The target is an MmcQ/YjbR family DNA-binding protein from Bacillota, and the binder is a helical miniprotein of 80 residues.

Target sequence: MTLEELTEYCLSYPSSYEDHPFGEGWTAIRHQGNQKLFALILHNYNGHVSVNLKCEPERSDFLRNAFSEVIPGYHMNKEHWNTVNVEGNLPVEDVQGMIKHSYELTRPKRVKKKSEA

Starting binder: MEELEEKLKKMNKKELGLFLWETLAGEAGVYNDEVLEIIISLASGRAKDEEEAFEKLEKVAKKTPMAKELLAIINAMRER

Co-folded model of the target and the binder:
Amino acid sequence: MTLEELTEYCLSYPSSYEDHPFGEGWTAIRHQGNQKLFALILHNYNGHVSVNLKCEPERSDFLRNAFSEVIPGYHMNKEHWNTVNVEGNLPVEDVQGMIKHSYELTRPKRVKKKSEA
Amino acid sequence: MEELEEKLKKMNKKELGLFLWETLAGEAGVYNDEVLEIIISLASGRAKDEEEAFEKLEKVAKKTPMAKELLAIINAMRER
């Protein structure tokens, strides 16, 4: 995925918006409802476009062991965030699935009950 | 400290916010989403109460072995 493709995909999510907290080189994608970050796009991390994504700890461990493109979150909580190289050999669908997972983990919780549908 | 202060003088508020986060996470080992969001709110000029935000960052910095360096970065941000 290119930087433009990654950014457009993240912004395709409902009530998402783009922010530039550190100026050039970083794009934050947030929920309008709670302003929480679900994707932090690194325009150039070691020569590649990458993205920090939130992830459940057990799933993070699995992904890091399964894919060299998935590493502990750069300067983020290492238990809950991954850095994903989107210019590597990961299928786009897998990257998109990781973005969706982060989006769902961070979205506003209307009732915060597991029984809500 | 003199080299640190020269480096800080070259940075705008957003660059100082990024440097603070990199120092907290990369050197002091503070990996906390709430701390990151406080830094972002200050760097972006969107903090509702900047003094409260700086005070929270100062409390975090004082608990680390890098307190002197972190407080210098925080104070530089405050001056911007």

The target's site is built from strands and loops. It offers nonpolar and aromatic side chains, including P21, F22, W26, H75, M76 and W81, alongside charged ones such as D19, R30 and K54. The binder meets it mainly with helices 2 and 3. All structures and effects on binding here are computed, so they are plausible estimates rather than measurements. Each step mutates the running best, initially the starting binder, and is compared with it.

## Step 1: D33Y and L36Y

What happens when D33Y and L36Y put two tyrosines on binder helix 3?

Result: The variant scores far below the running best. Binder D33 had hydrogen-bonded to target W81, and L36 had rested against target M76. No reliable pose emerges with the tyrosines. Crowding is plausible, but neither mutation can be blamed alone.

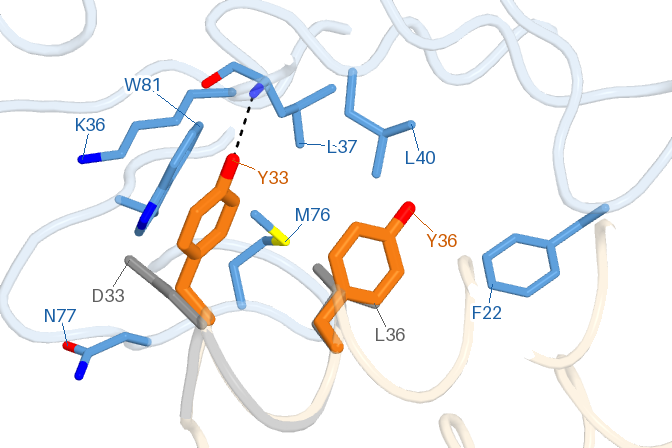
D33Y and L36Y near target M76 and W81, with old side chains gray, new ones orange and target residues blue. Dashes in these pictures mark polar contacts in a single prediction; the text goes by what most predictions agree on, which may be fewer bonds.

## Step 2: A67E

Does A67E, which adds a charge to binder helix 5, matter?

Result: The predicted effect is neutral. Neither alanine nor glutamate makes lasting contact with the target, and the mutation is not kept.

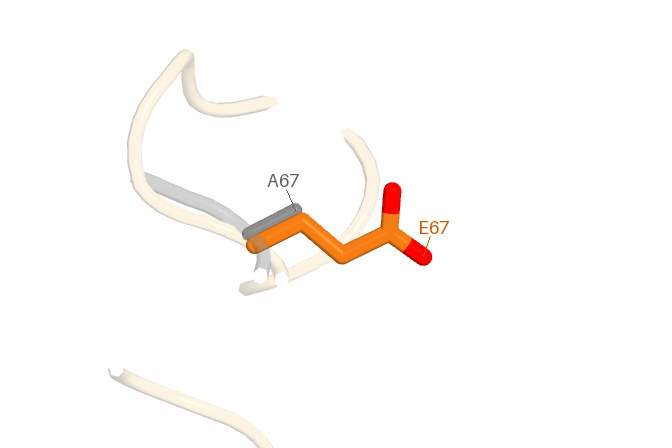
A67E, with no target residue close enough to be drawn.

## Step 3: D33E

How does D33E, a longer acid on helix 3, fare?

Result: It scores about level with the running best. The glutamate still lies against target W81 but trades the hydrogen bond there for a salt bridge to target K54. The exchange appears even, and D33 stays.

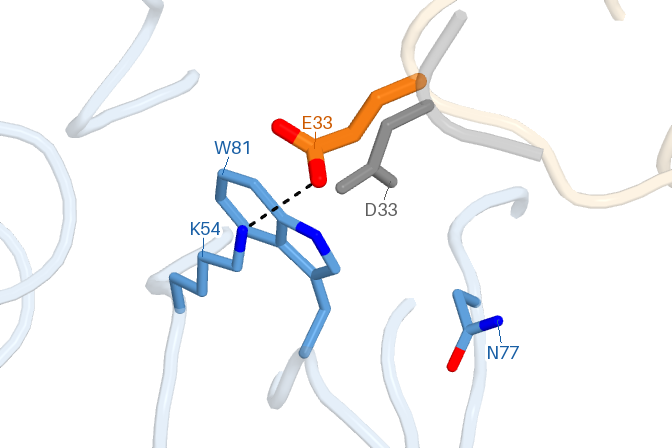
D33E beside target K54, N77 and W81.

## Step 4: L18M and D33F

What follows from pairing L18M on helix 2 with D33F?

Result: The pair is expected to hurt, and the binder cannot be placed with confidence. Its L18 had packed against target F22 and W26. Methionine is more flexible, and phenylalanine cannot reproduce aspartate's hydrogen bond to target W81, so either could contribute.

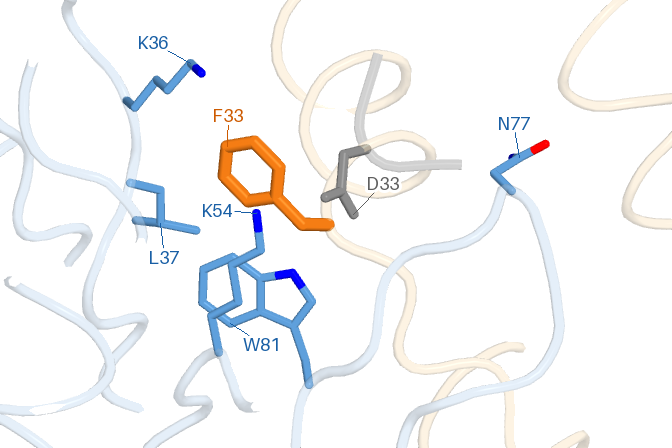
D33F near target K54, N77 and W81.

## Step 5: I40L

What does I40L do by moving a side-chain branch on helix 3?

Result: The modelled interface improves greatly, and I40L is carried forward. Leucine keeps isoleucine's contacts with target P21 and F22 and also reaches target L37. Nearby, binder S41 and S44 gain hydrogen bonds to target R30 and D19 respectively, and binder A43 meets P21. Leucine's shape seems to seat the whole helix better.

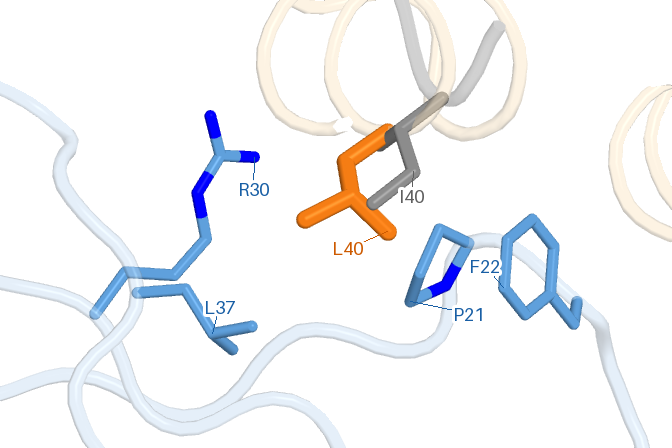
I40L among target P21, F22, R30 and L37.

## Step 6: E37D

How does shortening an acid on helix 3 with E37D turn out?

Result: The predicted effect is positive, and E37D joins the running best. Glutamate, initially salt-bridged to target R30, was by now leaning on target K36. Aspartate makes backbone-mediated hydrogen bonds with target R30 and L37. Binder W21 also gains contact with target Y74, and binder L40 with R30, suggesting a closer fit.

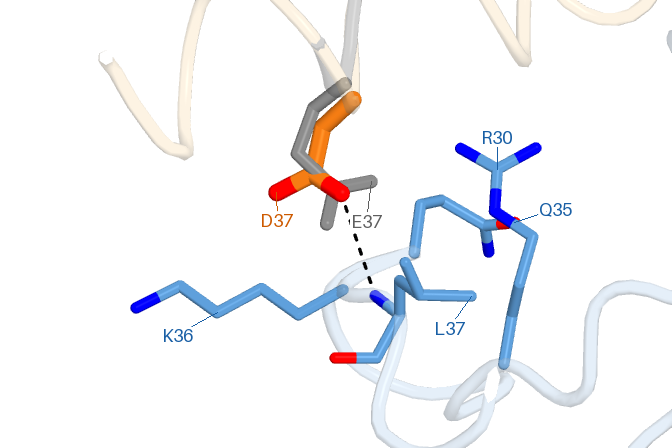
E37D beside target R30, K36 and L37.

## Step 7: L18Y and L40V

What if L18Y enlarges one binder leucine while L40V shrinks another?

Result: The modelled interface deteriorates sharply, leaving no dependable pose. Tyrosine may crowd target F22 and W26, or valine may fall short of target L37, but the pair does not separate these possibilities.

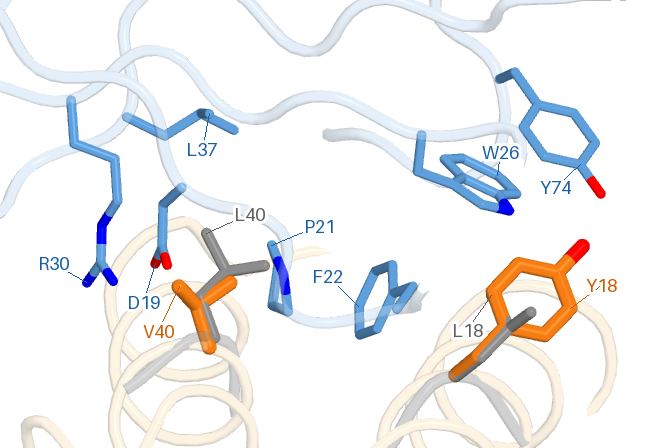
L18Y and L40V laid onto the earlier design's pose, near target F22, W26 and L37.

## Step 8: G26T and L36W

How does the binder respond to added bulk from G26T and L36W?

Result: The predicted effect is strongly negative. Binder G26 on helix 2 only grazed target H75, while L36 sat against target M76. There may be too little room for one or both replacements, though the pose is too uncertain to tell.

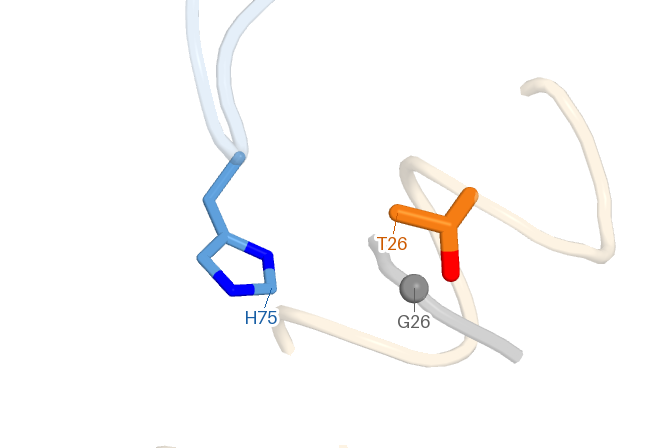
G26T beside target H75.

## Step 9: A25N and A43L

What comes of replacing two interface alanines through A25N and A43L?

Result: This design scores far below the running best. Binder L43 adds target F22 to the alanine's contact with P21, but N25 merely brushes target H75 and M76, where alanine sat snugly against H75. Binder L18, W21 and Y31 lose target W26, Y74 and H75 respectively. Extra bulk at either position may pry helix 2 away.

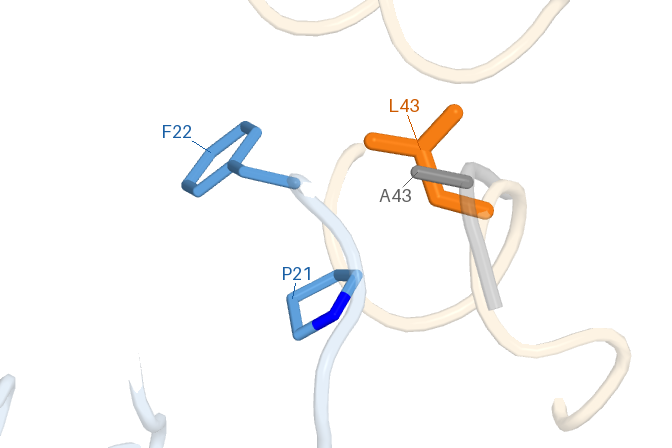
A43L next to target P21 and F22.

## Step 10: D33E and L40F

How does D33E fare when combined with L40F?

Result: The combination is expected to hurt badly. Binder E33 preserves the salt bridge to target K54 and hydrogen bond to W81 that D33 now makes. Binder F40 reaches the target's own L40 but leaves R30, and binder D37 loses its hydrogen bonds. Since D33E was neutral earlier, the ring is the likelier cause.

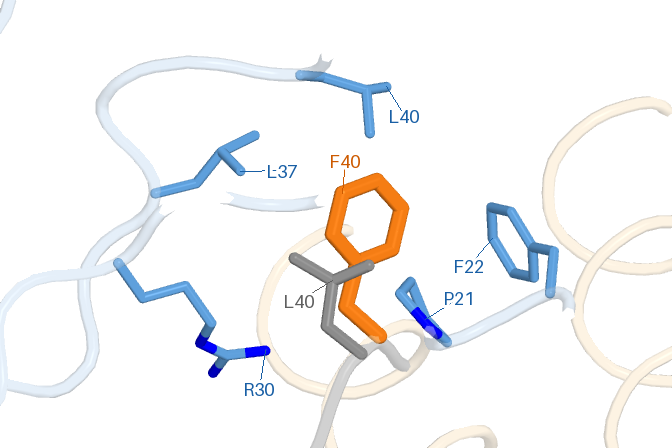
L40F among target P21, F22, R30, L37 and L40.

## Step 11: L40K

What does a positive charge from L40K do here?

Result: The modelled interface deteriorates severely, and no trustworthy pose remains. Leucine lay against target P21, F22, R30 and L37. Lysine would probably bury its charge among nonpolar groups, close to a positive arginine.

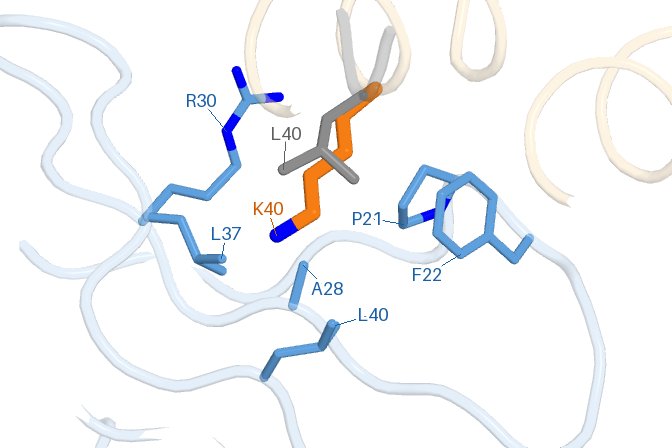
L40K laid onto the earlier design's pose, near target F22, R30 and L37.

## Step 12: R46L

Does removing a charge from a binder loop with R46L change things?

Result: The predicted effect is negligible, and arginine stays. Leucine gives up the salt bridge to target D19 but still touches target Y17, so that bridge appears dispensable.

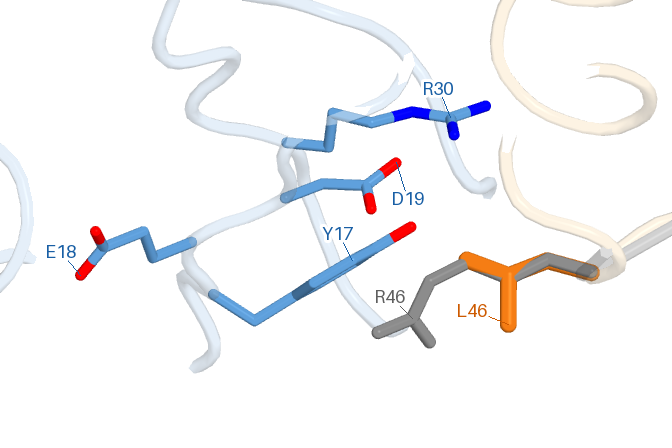
R46L near target Y17 and D19.

## Step 13: R46F

What about an aromatic ring at the same position, R46F?

Result: It scores far below the running best. Phenylalanine loses both the salt bridge and target Y17, and lies against target D19. Because leucine managed without the bridge, the cost more likely comes from leaving Y17 or pressing a nonpolar ring against an acid.

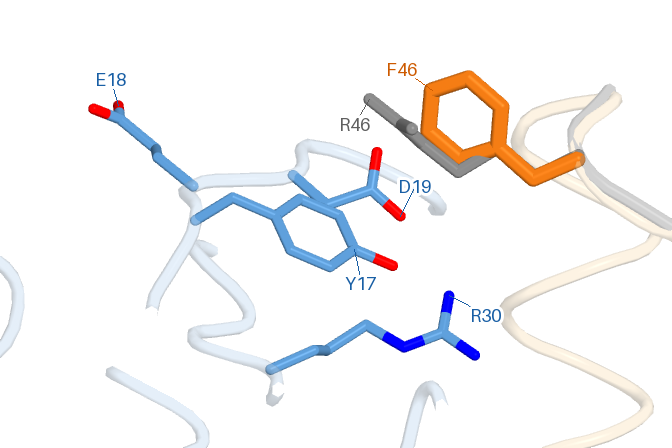
R46F near target Y17 and D19.

## Step 14: K14A

What happens when K14A trims a long side chain on helix 2?

Result: The modelled interface fares about the same, and K14 is retained. Alanine loses the hydrogen bond to the backbone of target H20 and the contact with P21, yet still meets target F22. A flexible lysine's hydrogen bond may be worth little in competition with water.

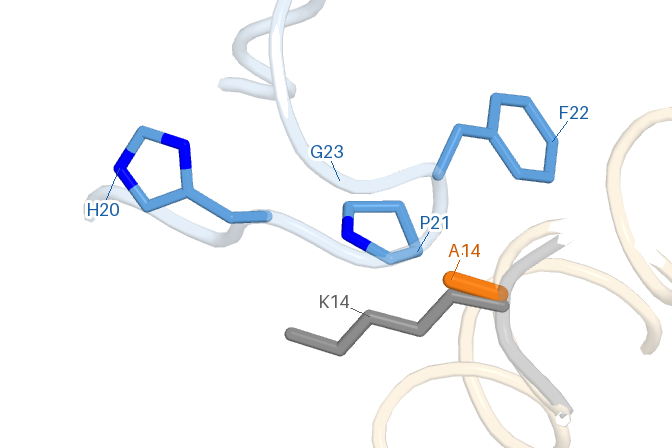
K14A beside target H20, P21 and F22.

## Step 15: Y31E and D37Q

How do Y31E, in a binder loop, and D37Q work together?

Result: They score about even with the running best and are not kept. Tyrosine lay along target H75 to K78, whereas glutamate touches M76 and forms a salt bridge with K78. Binder Q37 trades aspartate's hydrogen bonds for contact with target K36. A gain may be offsetting a loss, but neither mutation is tested alone.

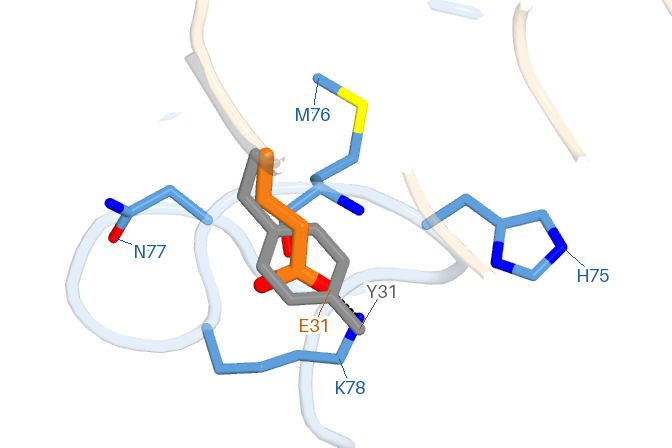
Y31E alongside target H75, M76, N77 and K78.

## Step 16: L18V

What is the effect of L18V, a smaller nonpolar residue on helix 2?

Result: It is expected to hurt greatly. Valine keeps target F22 but no longer reaches W26, and binder W21 loses target Y74. Leucine's length seems necessary to span the F22 and W26 rings.

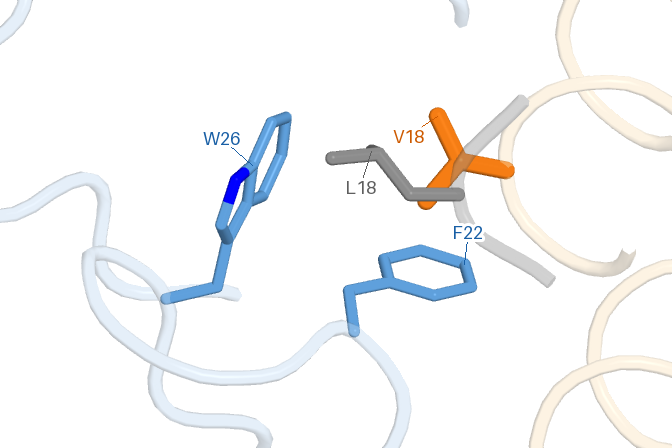
L18V beside target F22 and W26.

## Step 17: E22F and A25S

What do a ring from E22F and a hydroxyl from A25S do on helix 2?

Result: The pair scores above the running best and is carried forward. Both original residues rested on target H75. The phenylalanine extends that contact to target W26 and Y74, and the serine adds a hydrogen bond to H75, although binder W21 loses Y74. Aromatic packing and the hydrogen bond may both help, but their shares are unknown.

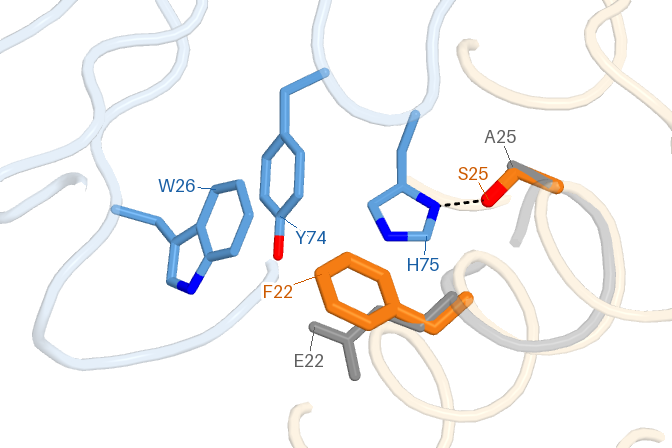
E22F and A25S near target W26, Y74 and H75.

## What this target wants

The overall best design carries I40L, E37D, E22F and A25S. It scores far above the starting binder, and its interface is confidently predicted.

Final binder: MEELEEKLKKMNKKELGLFLWFTLSGEAGVYNDEVLDIILSLASGRAKDEEEAFEKLEKVAKKTPMAKELLAIINAMRER

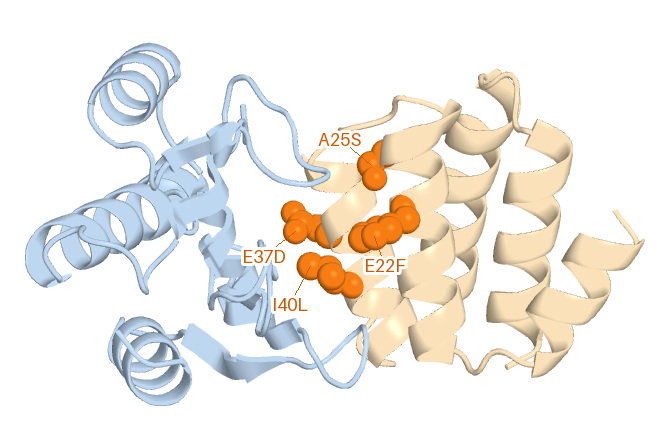
The final complex, with the target pale blue, the binder pale orange and side chains that differ from the start as orange spheres.

The predictions favor closely fitted nonpolar side chains around target F22. Leucine suits binder position 40, where it also reaches target P21, R30 and L37, and position 18, where it reaches target W26. Around target H75, the favored design places binder aromatics W21, F22 and Y31 with a small serine at 25, while binder L36 covers target M76.

Polar contacts complete the modelled interface. Either acid serves at binder position 33, facing target K54 and W81. Aspartate is preferred to glutamate at 37, and serines at 41 and 44 hydrogen-bond to target R30 and D19. The hydrogen bond of binder K14 and the salt bridge of R46 each appear optional.

The predictions argue against lysine, and probably phenylalanine, at binder position 40, valine at 18 and phenylalanine at 46. Larger side chains at 25, 26, 36 and 43, and rings at 33, also look risky, though that evidence comes only from paired mutations.